An arginine near the start of the chain stands out on this face of the four helix bundle protein from Katanobacteria. It offers a binder both a positive charge and a long side chain to pack against.

Target: MLSRQDQLVERLTKFALDCANLLKSLSLTEQNKIYGKQLVRSSSSIGANYVEATVASSKKEFANCVNIARREAKESLYWLNLLRKVSNSTDFIDLVDESEQILRILSAMVKTSKLE

Starting minibinder, 68 residues: MSFIFFIDDNDEGKKKYLSELEAMLAKAEKKLKKEKEKNGGSKEEIEEIKDDILDLKVGYKYIKELLK

Co-folded model of the target and the binder:
């Protein structure tokens, strides 16, 4: 049975894989290749940094790691919106929404991890 | 204040975290009301508080809906 922590890791993993899979469906223009490479890096970094947060040894370390994950989610949203515009495709709508949800979830975690 | 998060990943940890989010939401909504009531209140400050509230609401919904 997945812990609540592991459930978020699974969600972030699925997001990264969904981004990579959607990119496979795009035409291989130079823009799609360049922006897609950036999206693959940033979207996979969200989960990687959250995993680091799960083994943090202090509240400060946790907050720092989650904040990095939050920044990668914000960057992923940026690349998704660029790809949406250059492809003029509605196929990105669900991933844009998921990226925004992930960003806000991580933002809430950063806020709660800074309380004293 | 609790160390985030589910260190033991149990219902008490979830309830405690949700309570902290509720308190933060109540505080943020009071802050928004105060900023809106100011003569010449900052539009930028109002939008920043609204964005903070949205983050907290989305985070709250996420935690509340996690599988039990």
């Amino acid at each position: 049975m997945l812990s609540r922590q592991d459930q978020l890791v699974e969600r972030l993993t699925k997001f990264a894989l969904d981004c990579a899979n959607l990119l496979k469906s795009l035409s291989l223009t130079e823009q799609n290749k360049i922006y897609g490479k950036q999206l693959v890096r940033s979207s996979s970094s969200i989960g990687a940094n959250y995993v680091e947060a799960t083994v943090a040894s202090s509240k400060k370390e946790f907050a720092n790691c989650v904040n990095i994950a939050r920044r990668e989610a914000k960057e992923s949203l940026y690349w998704l919106n660029l790809l949406r515009k250059v492809s003029n495709s509605t196929d990105f709508i669900d991933l844009v929404d998921e990226s925004e949800q992930i960003l806000r979830i991580l933002s809430a975690m950063v806020k709660t991890s800074k309380l004293e | 204040m609790s160390f985030i998060f589910f260190i033991d990943d149990n219902d008490e940890g979830k309830k405690k975290y949700l309570s902290e989010l509720e308190a933060m939401l109540a505080k943020a909504e009071k802050k928004l009301k105060k900023e809106k009531e100011k003569n010449g209140g900052s539009k930028e400050e109002i939008e920043e508080i609204k964005d903070d509230i949205l983050d907290l609401k989305v985070g709250y919904k996420y935690i509340k809906e996690l599988l039990k």

That arginine, target R4, initially forms salt bridges with binder D9, in the opening loop, and D11, in the first helix. Further along that helix, binder Y17, L21 and M24 meet target T112. On the binder's second helix, D51, D52 and D55 face target R104 and K111, while Y62 lies against target L8 and I105. All structures here are predicted, and the outcomes are computed from them rather than measured. Each round changes the best design so far, called the baseline.

## Round 1

The F5Y+K14D+Y62W variant is predicted to bind more strongly than the starting design. Binder K14 puts a positive charge beside target R4, and aspartate replaces it with a salt bridge, although binder D11 loses its own. W62 keeps the tyrosine's contacts with target L8 and I105 and also reaches R4 and M109. In the loop, Y5 settles against target S58 and K59. Charge matching and broader packing both plausibly help, but they arrive together. All three changes enter the baseline.

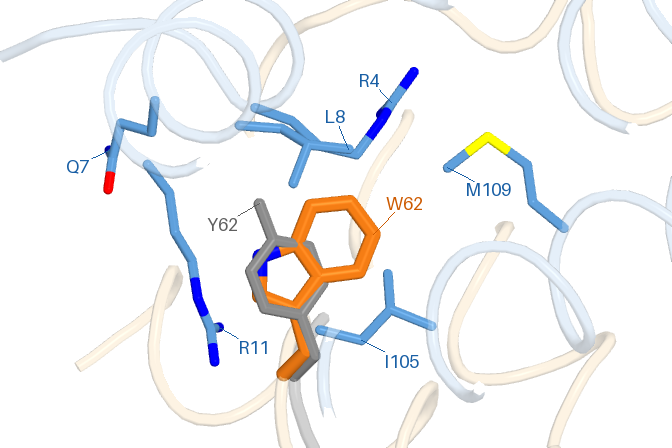
Y62W among target R4, L8, I105 and M109, with the old side chain gray, the new one orange and target residues blue. Throughout, dashed lines are the polar contacts of just the one model drawn; a bond that most other predictions lack is treated as absent in the text.

## Round 2

Given F3Q+D8S+D14E+L66H, the variant is expected to fall far short of the baseline. The loop loses F3's packing against target K59, D8's backbone hydrogen bond to target R4, and the hydrogen bonds of the unchanged D9. E14 still pairs with target R4, while H66 loses touch with target Q7. A loosened loop may explain much of the drop.

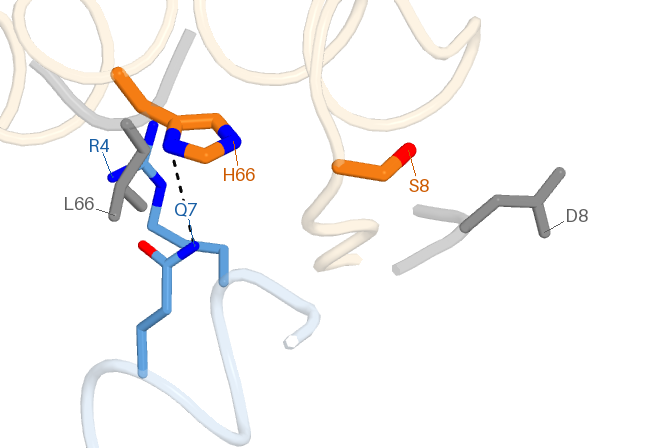
L66H and D8S beside target R4 and Q7.

## Round 3

In the F3M+I4T+D52N+G59K variant, the binder's predicted hold is much weaker. No reliable pose emerges, so only the old contacts can guide us. D52N removes the charge that pairs with target K111, and G59K puts a long, positive side chain where glycine just grazes target A108. Either could disturb the seating of the second helix.

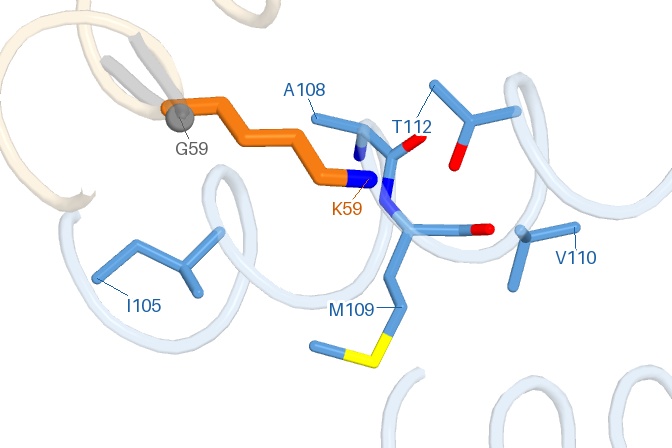
G59K laid onto the baseline pose, near target I105, A108 and M109.

## Round 4

D9A+G13K+D52L+W62V on the target: a probable large impairment. The binder cannot be placed with confidence. Alanine lacks the carboxylate D9 uses at target S3, R4 and Q5, leucine cannot pair with target K111, and valine has little of the tryptophan's reach. Several anchors are probably weakened at once.

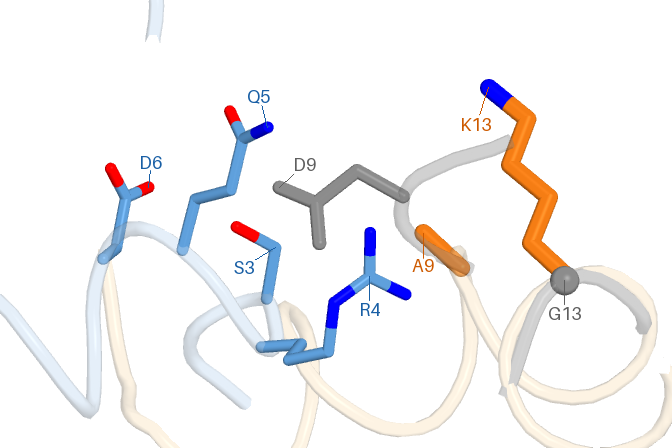
D9A and G13K laid onto the baseline pose, near target S3, R4 and Q5.

## Round 5

The M1N+I4L+D9Y+D55W variant is computed to bind far less strongly than the baseline. Its pose is uncertain. Binder M1 and I4 have no steady contacts to lose, so suspicion falls on the aromatic rings replacing D9, which pairs with target R4, and D55, which bridges target R104 and K111.

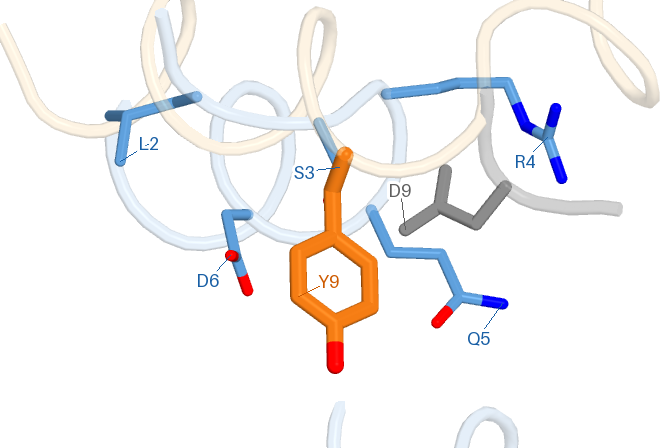
D9Y laid onto the baseline pose, beside target S3, R4 and Q5.

## Round 6

Given I7V+D9Y+L54N, binding is expected to fall well below the baseline. Y9 rests against target R4 and Q5 but makes neither the aspartate's hydrogen bonds nor its salt bridge, and neighbouring binder D8 loses its backbone bond to R4. V7 gives up only a glancing contact, and N54 still lies against target R104. Position 9 looks the likeliest cause.

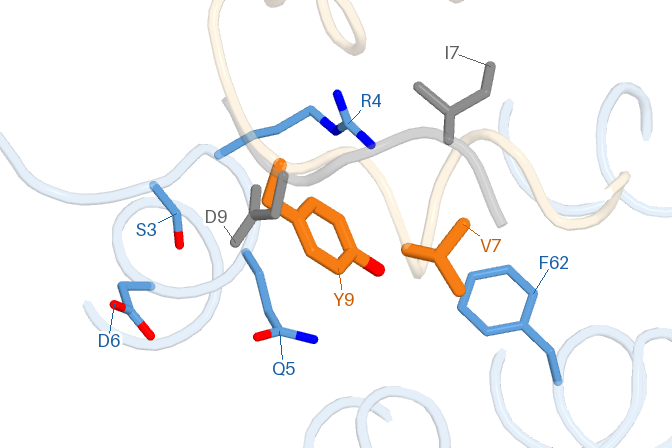
D9Y and I7V with target S3, R4 and Q5.

## Round 7

In the S2N+F6L+L56F+G59A variant, the modelled hold on the target is stronger. On the second helix, F56 keeps the leucine's contact with target K111 and adds A108, which binder D55 now also touches. A59 brushes target I105 as well as A108. Neither loop position has a steady contact before or after, so a snugger fit around A108 is the natural reading, though no change is isolated. All four are carried into the new baseline.

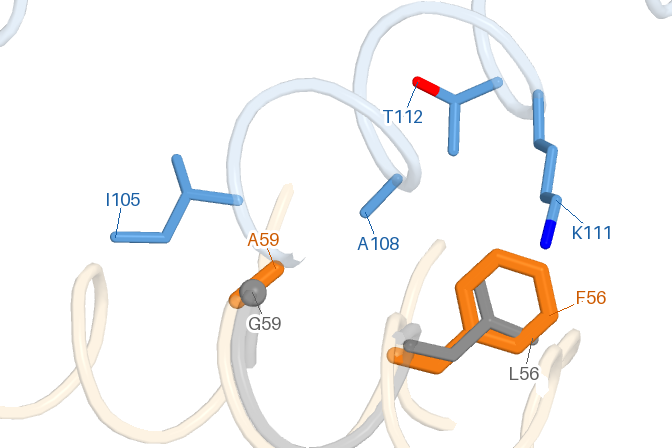
L56F and G59A facing target I105, A108 and K111.

## Round 8

I7Q+D9K+L54E on the target: a probable impairment. Lysine reverses the loop's charge near target R4 and keeps only a contact with S3, losing the hydrogen bonds and salt bridge. Binder D8's backbone bond goes too. The new glutamine merely skims the target and E54 still lies against target R104, again pointing toward position 9.

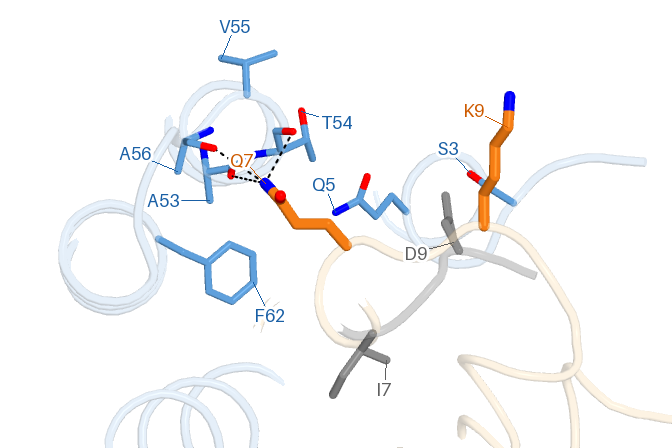
D9K and I7Q with target S3, Q5 and F62.

## Round 9

The N2Y+D51Y+D55W+L66H variant is predicted to bind much less strongly than the baseline. It has no dependable pose. Binder D51 and D55 are the acidic partners of target R104, and D55 also serves K111. Replacing both with bulky rings plausibly costs charge pairing and crowds the helix.

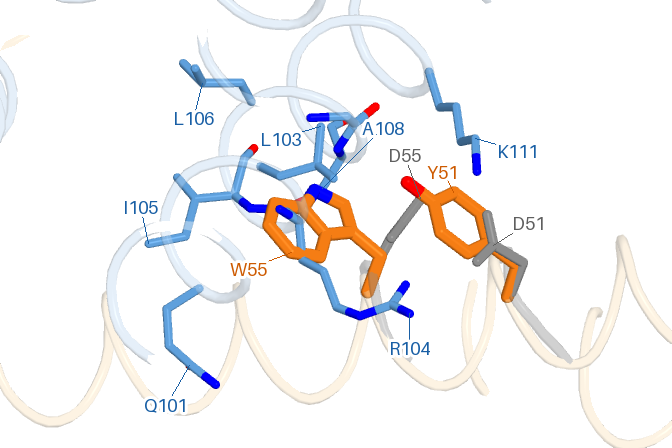
D55W and D51Y laid onto the baseline pose, near target R104, S107 and K111.

## Round 10

Given I4D+M24Q+L54E, the variant is expected to roughly equal the baseline, which stays in place. Binder D4 only grazes target K59, Q24 keeps target L115 but loses T112, and E54 packs against target R104 as leucine does. Binder D9 loses its salt bridge, while the backbones of Y5 and L6 gain hydrogen bonds to target R4, perhaps in compensation. L54E is tolerated here, which suggests it is not the main trouble in round 8.

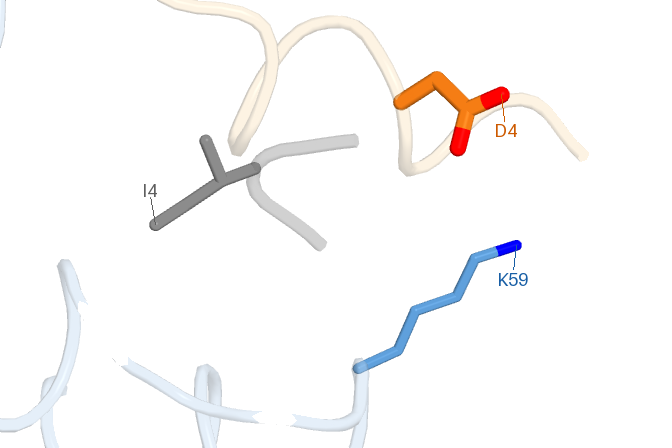
I4D near target K59, with the old binder laid onto the new pose.

## Round 11

In the I4T+D14T+D55N+L66S variant, the predicted hold is weaker. T14 trades a salt bridge with target R4 for a hydrogen bond, and binder D9 loses its bridge too. N55 makes the same trade at target R104 and no longer pairs with K111. S66 hardly reaches target R4 and Q7, where leucine packs. Neutral polar groups seem to be incomplete substitutes for these acids.

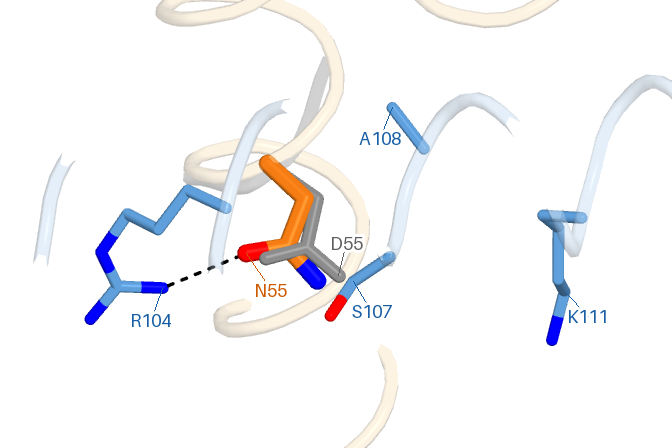
D55N among target R104, S107, A108 and K111.

## Round 12

N2Y+D9E+M24Y+D52Y on the target: probably a large loss. E9 preserves the salt bridge to target R4 and the bonds to the target backbone, but not the hydrogen bond to S3. Y52 touches target K111 without pairing with its charge, and Y24 loses target L115. The pose shifts and binder D55 comes off target A108, perhaps to accommodate the larger side chains.

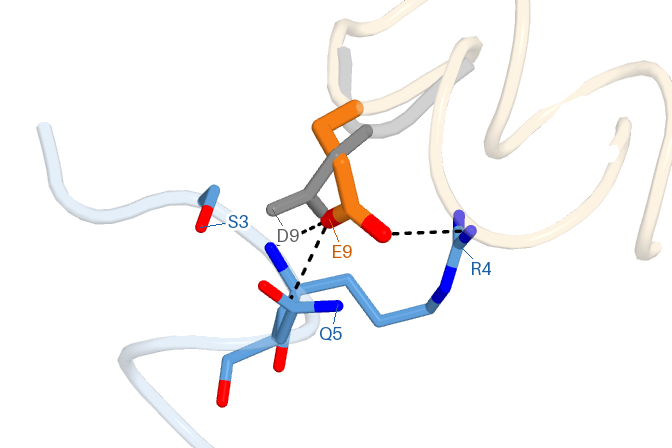
D9E beside target S3, R4 and Q5.

## Round 13

The F3M+D14L+L21I+D52N variant is computed to bind far more weakly than the baseline. M3 and I21 make no steady contact, giving up target K59 and a light touch on T112 respectively. Target R4 loses its salt bridges to binder positions 14 and 9, although D11 steps in. N52 holds target K111 by a hydrogen bond alone. Lost charge pairing and lost packing may both contribute.

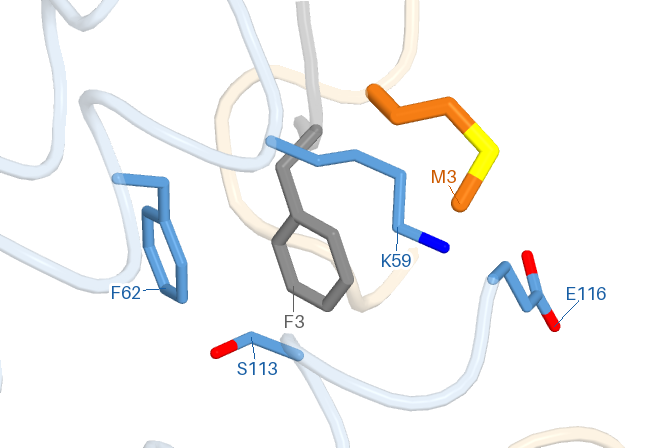
F3M with target K59 and F62.

## Round 14

Given F3I+D8L+Y17L, the variant is expected to fall short of the baseline. I3 still meets target K59, and the backbone bond from position 8 to target R4 survives. On the first helix, L17 touches target R4 instead of packing and hydrogen bonding with T112. That loss could matter, but binder Y5 picks up a hydrogen bond to T112, so the contacts do not fully explain the result.

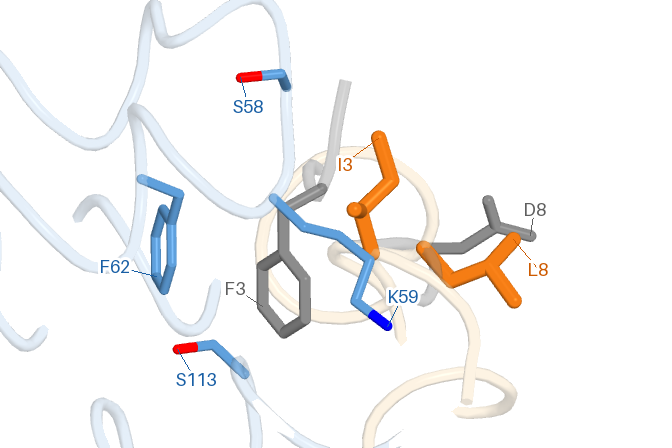
F3I and D8L with target S58, K59 and F62.

## Round 15

In the N2P+D52T+I63V variant, the binder's modelled grip is weaker. T52 packs and hydrogen bonds with target K111 but cannot form the salt bridge, and the shorter V63 nearly loses target R4. Either could account for the decline, as could an effect of proline on the loop, although it has no steady target contact.

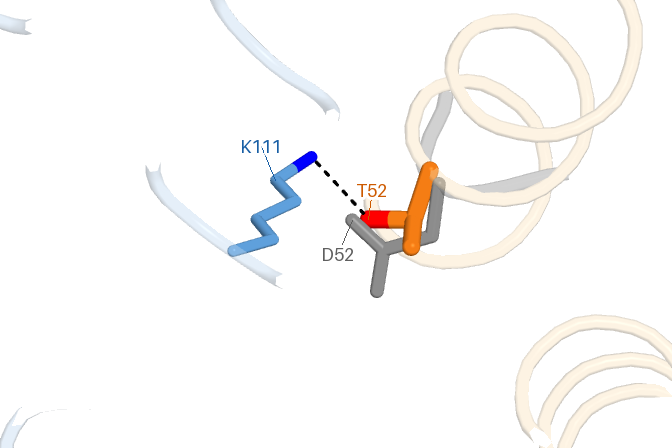
D52T beside target K111.

## Round 16

N2Q+D55W+L66T on the target: a probable severe impairment. As with the earlier variants carrying D55W, no trustworthy pose is found. The aspartate fits among target R104, S107, A108 and K111, where tryptophan is likely too large as well as uncharged. Replacing L66, which lies against target R4 and Q7, may add to the cost.

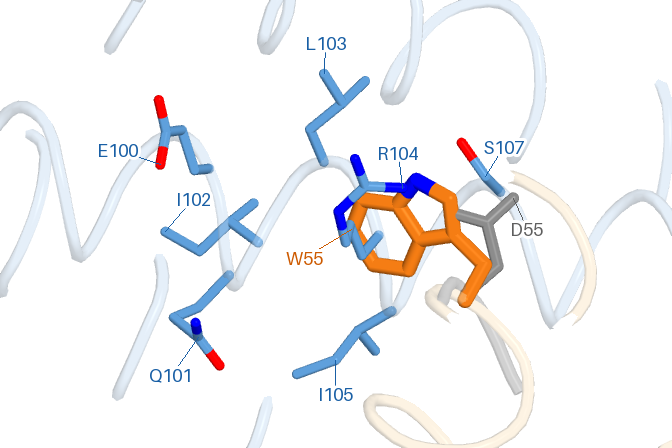
D55W laid onto the baseline pose, near target R104, I105 and S107.

## Round 17

The M1F+D52Y+D55N+F56H variant is predicted to bind far less strongly than the baseline. Much of the packing survives: Y52 meets target K111, H56 meets A108 and K111, and N55 meets S107 and hydrogen bonds to R104. F1 only brushes the target's C-terminus. The salt bridges from binder positions 52 and 55 disappear, however, suggesting that contact alone does not satisfy this basic patch.

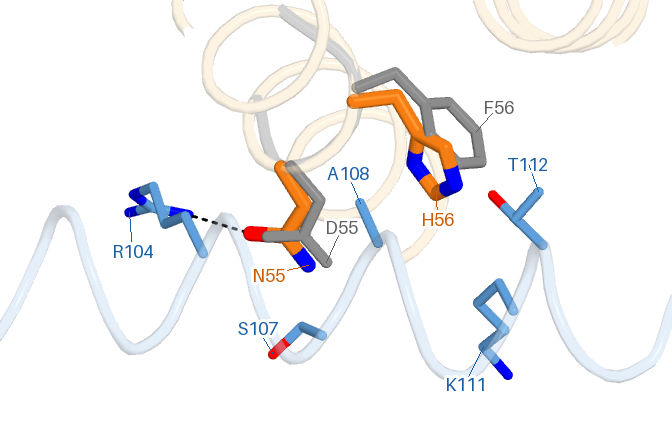
D55N and F56H facing target R104, S107, A108 and K111.

## Round 18

Given G13D+V58R+I63E+L66D, the variant is expected to fall far below the baseline. Its placement is unresolved. V58R puts a positive charge where valine rests against target Q101 and R104. The other changes add acids around target R4, at the expense of the nonpolar side chains of I63 and L66. Extra negative charge apparently cannot make up for what this combination disturbs.

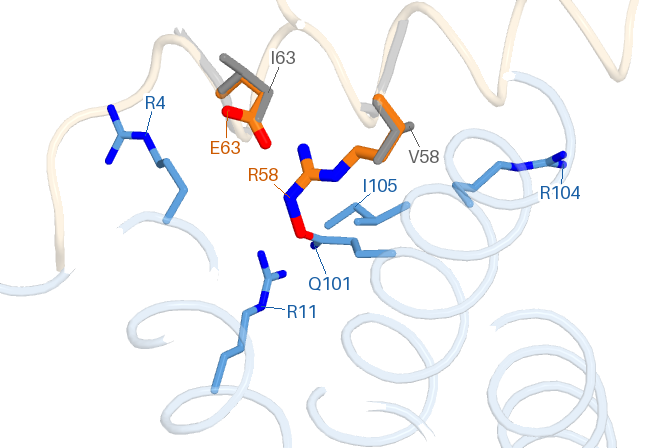
V58R and I63E laid onto the baseline pose, near target R4, Q101 and R104.

## The design and its target

The best design overall is the round 7 baseline. It carries S2N+F5Y+F6L+K14D+L56F+G59A+Y62W, has a confidently modelled interface, and is predicted to bind more strongly than the start.

Final design: MNFIYLIDDNDEGDKKYLSELEAMLAKAEKKLKKEKEKNGGSKEEIEEIKDDILDFKVAYKWIKELLK

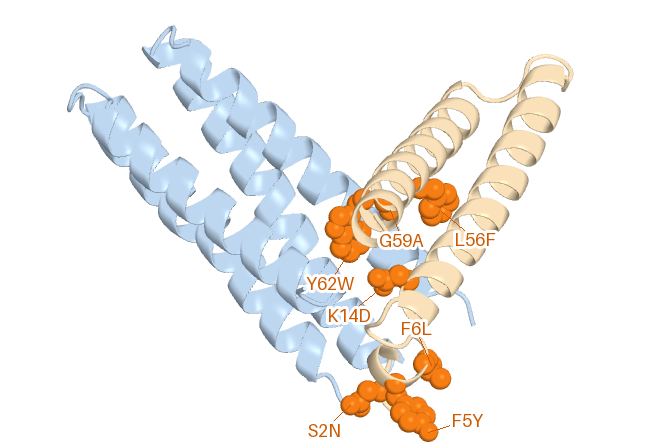
The whole final complex, with the target pale blue, the binder pale orange and side chains that differ from the start as orange spheres.

The predictions favor well-placed acids at two basic patches, with hydrophobic packing between them. Because changes always come in groups, each positional preference is an inference. Around target R4, they favor aspartate at binder positions 9 and 14. D9 also hydrogen bonds to target S3 and the backbone of R4 and Q5, so its geometry may count as much as its charge. Even the variants carrying glutamate at either position fare much worse. At target R104 and K111, the favored partners are binder D51, D52 and D55, with the most evidence for the latter two.

Between the patches, the predictions favor a large aromatic at binder position 62, spanning target R4, L8, I105 and M109, and phenylalanine at 56 with a small alanine at 59 beside target A108. Nonpolar V58, I63 and L66 complete that face of the binder, while its aromatic F3 and Y17 meet target K59 and T112. Binder position 54 appears more forgiving.

The predictions argue against neutralizing or reversing the key aspartates, putting bulky rings in their place, or exchanging the nonpolar residues at binder positions 58, 63 and 66 for polar or charged ones, even with a target arginine close by.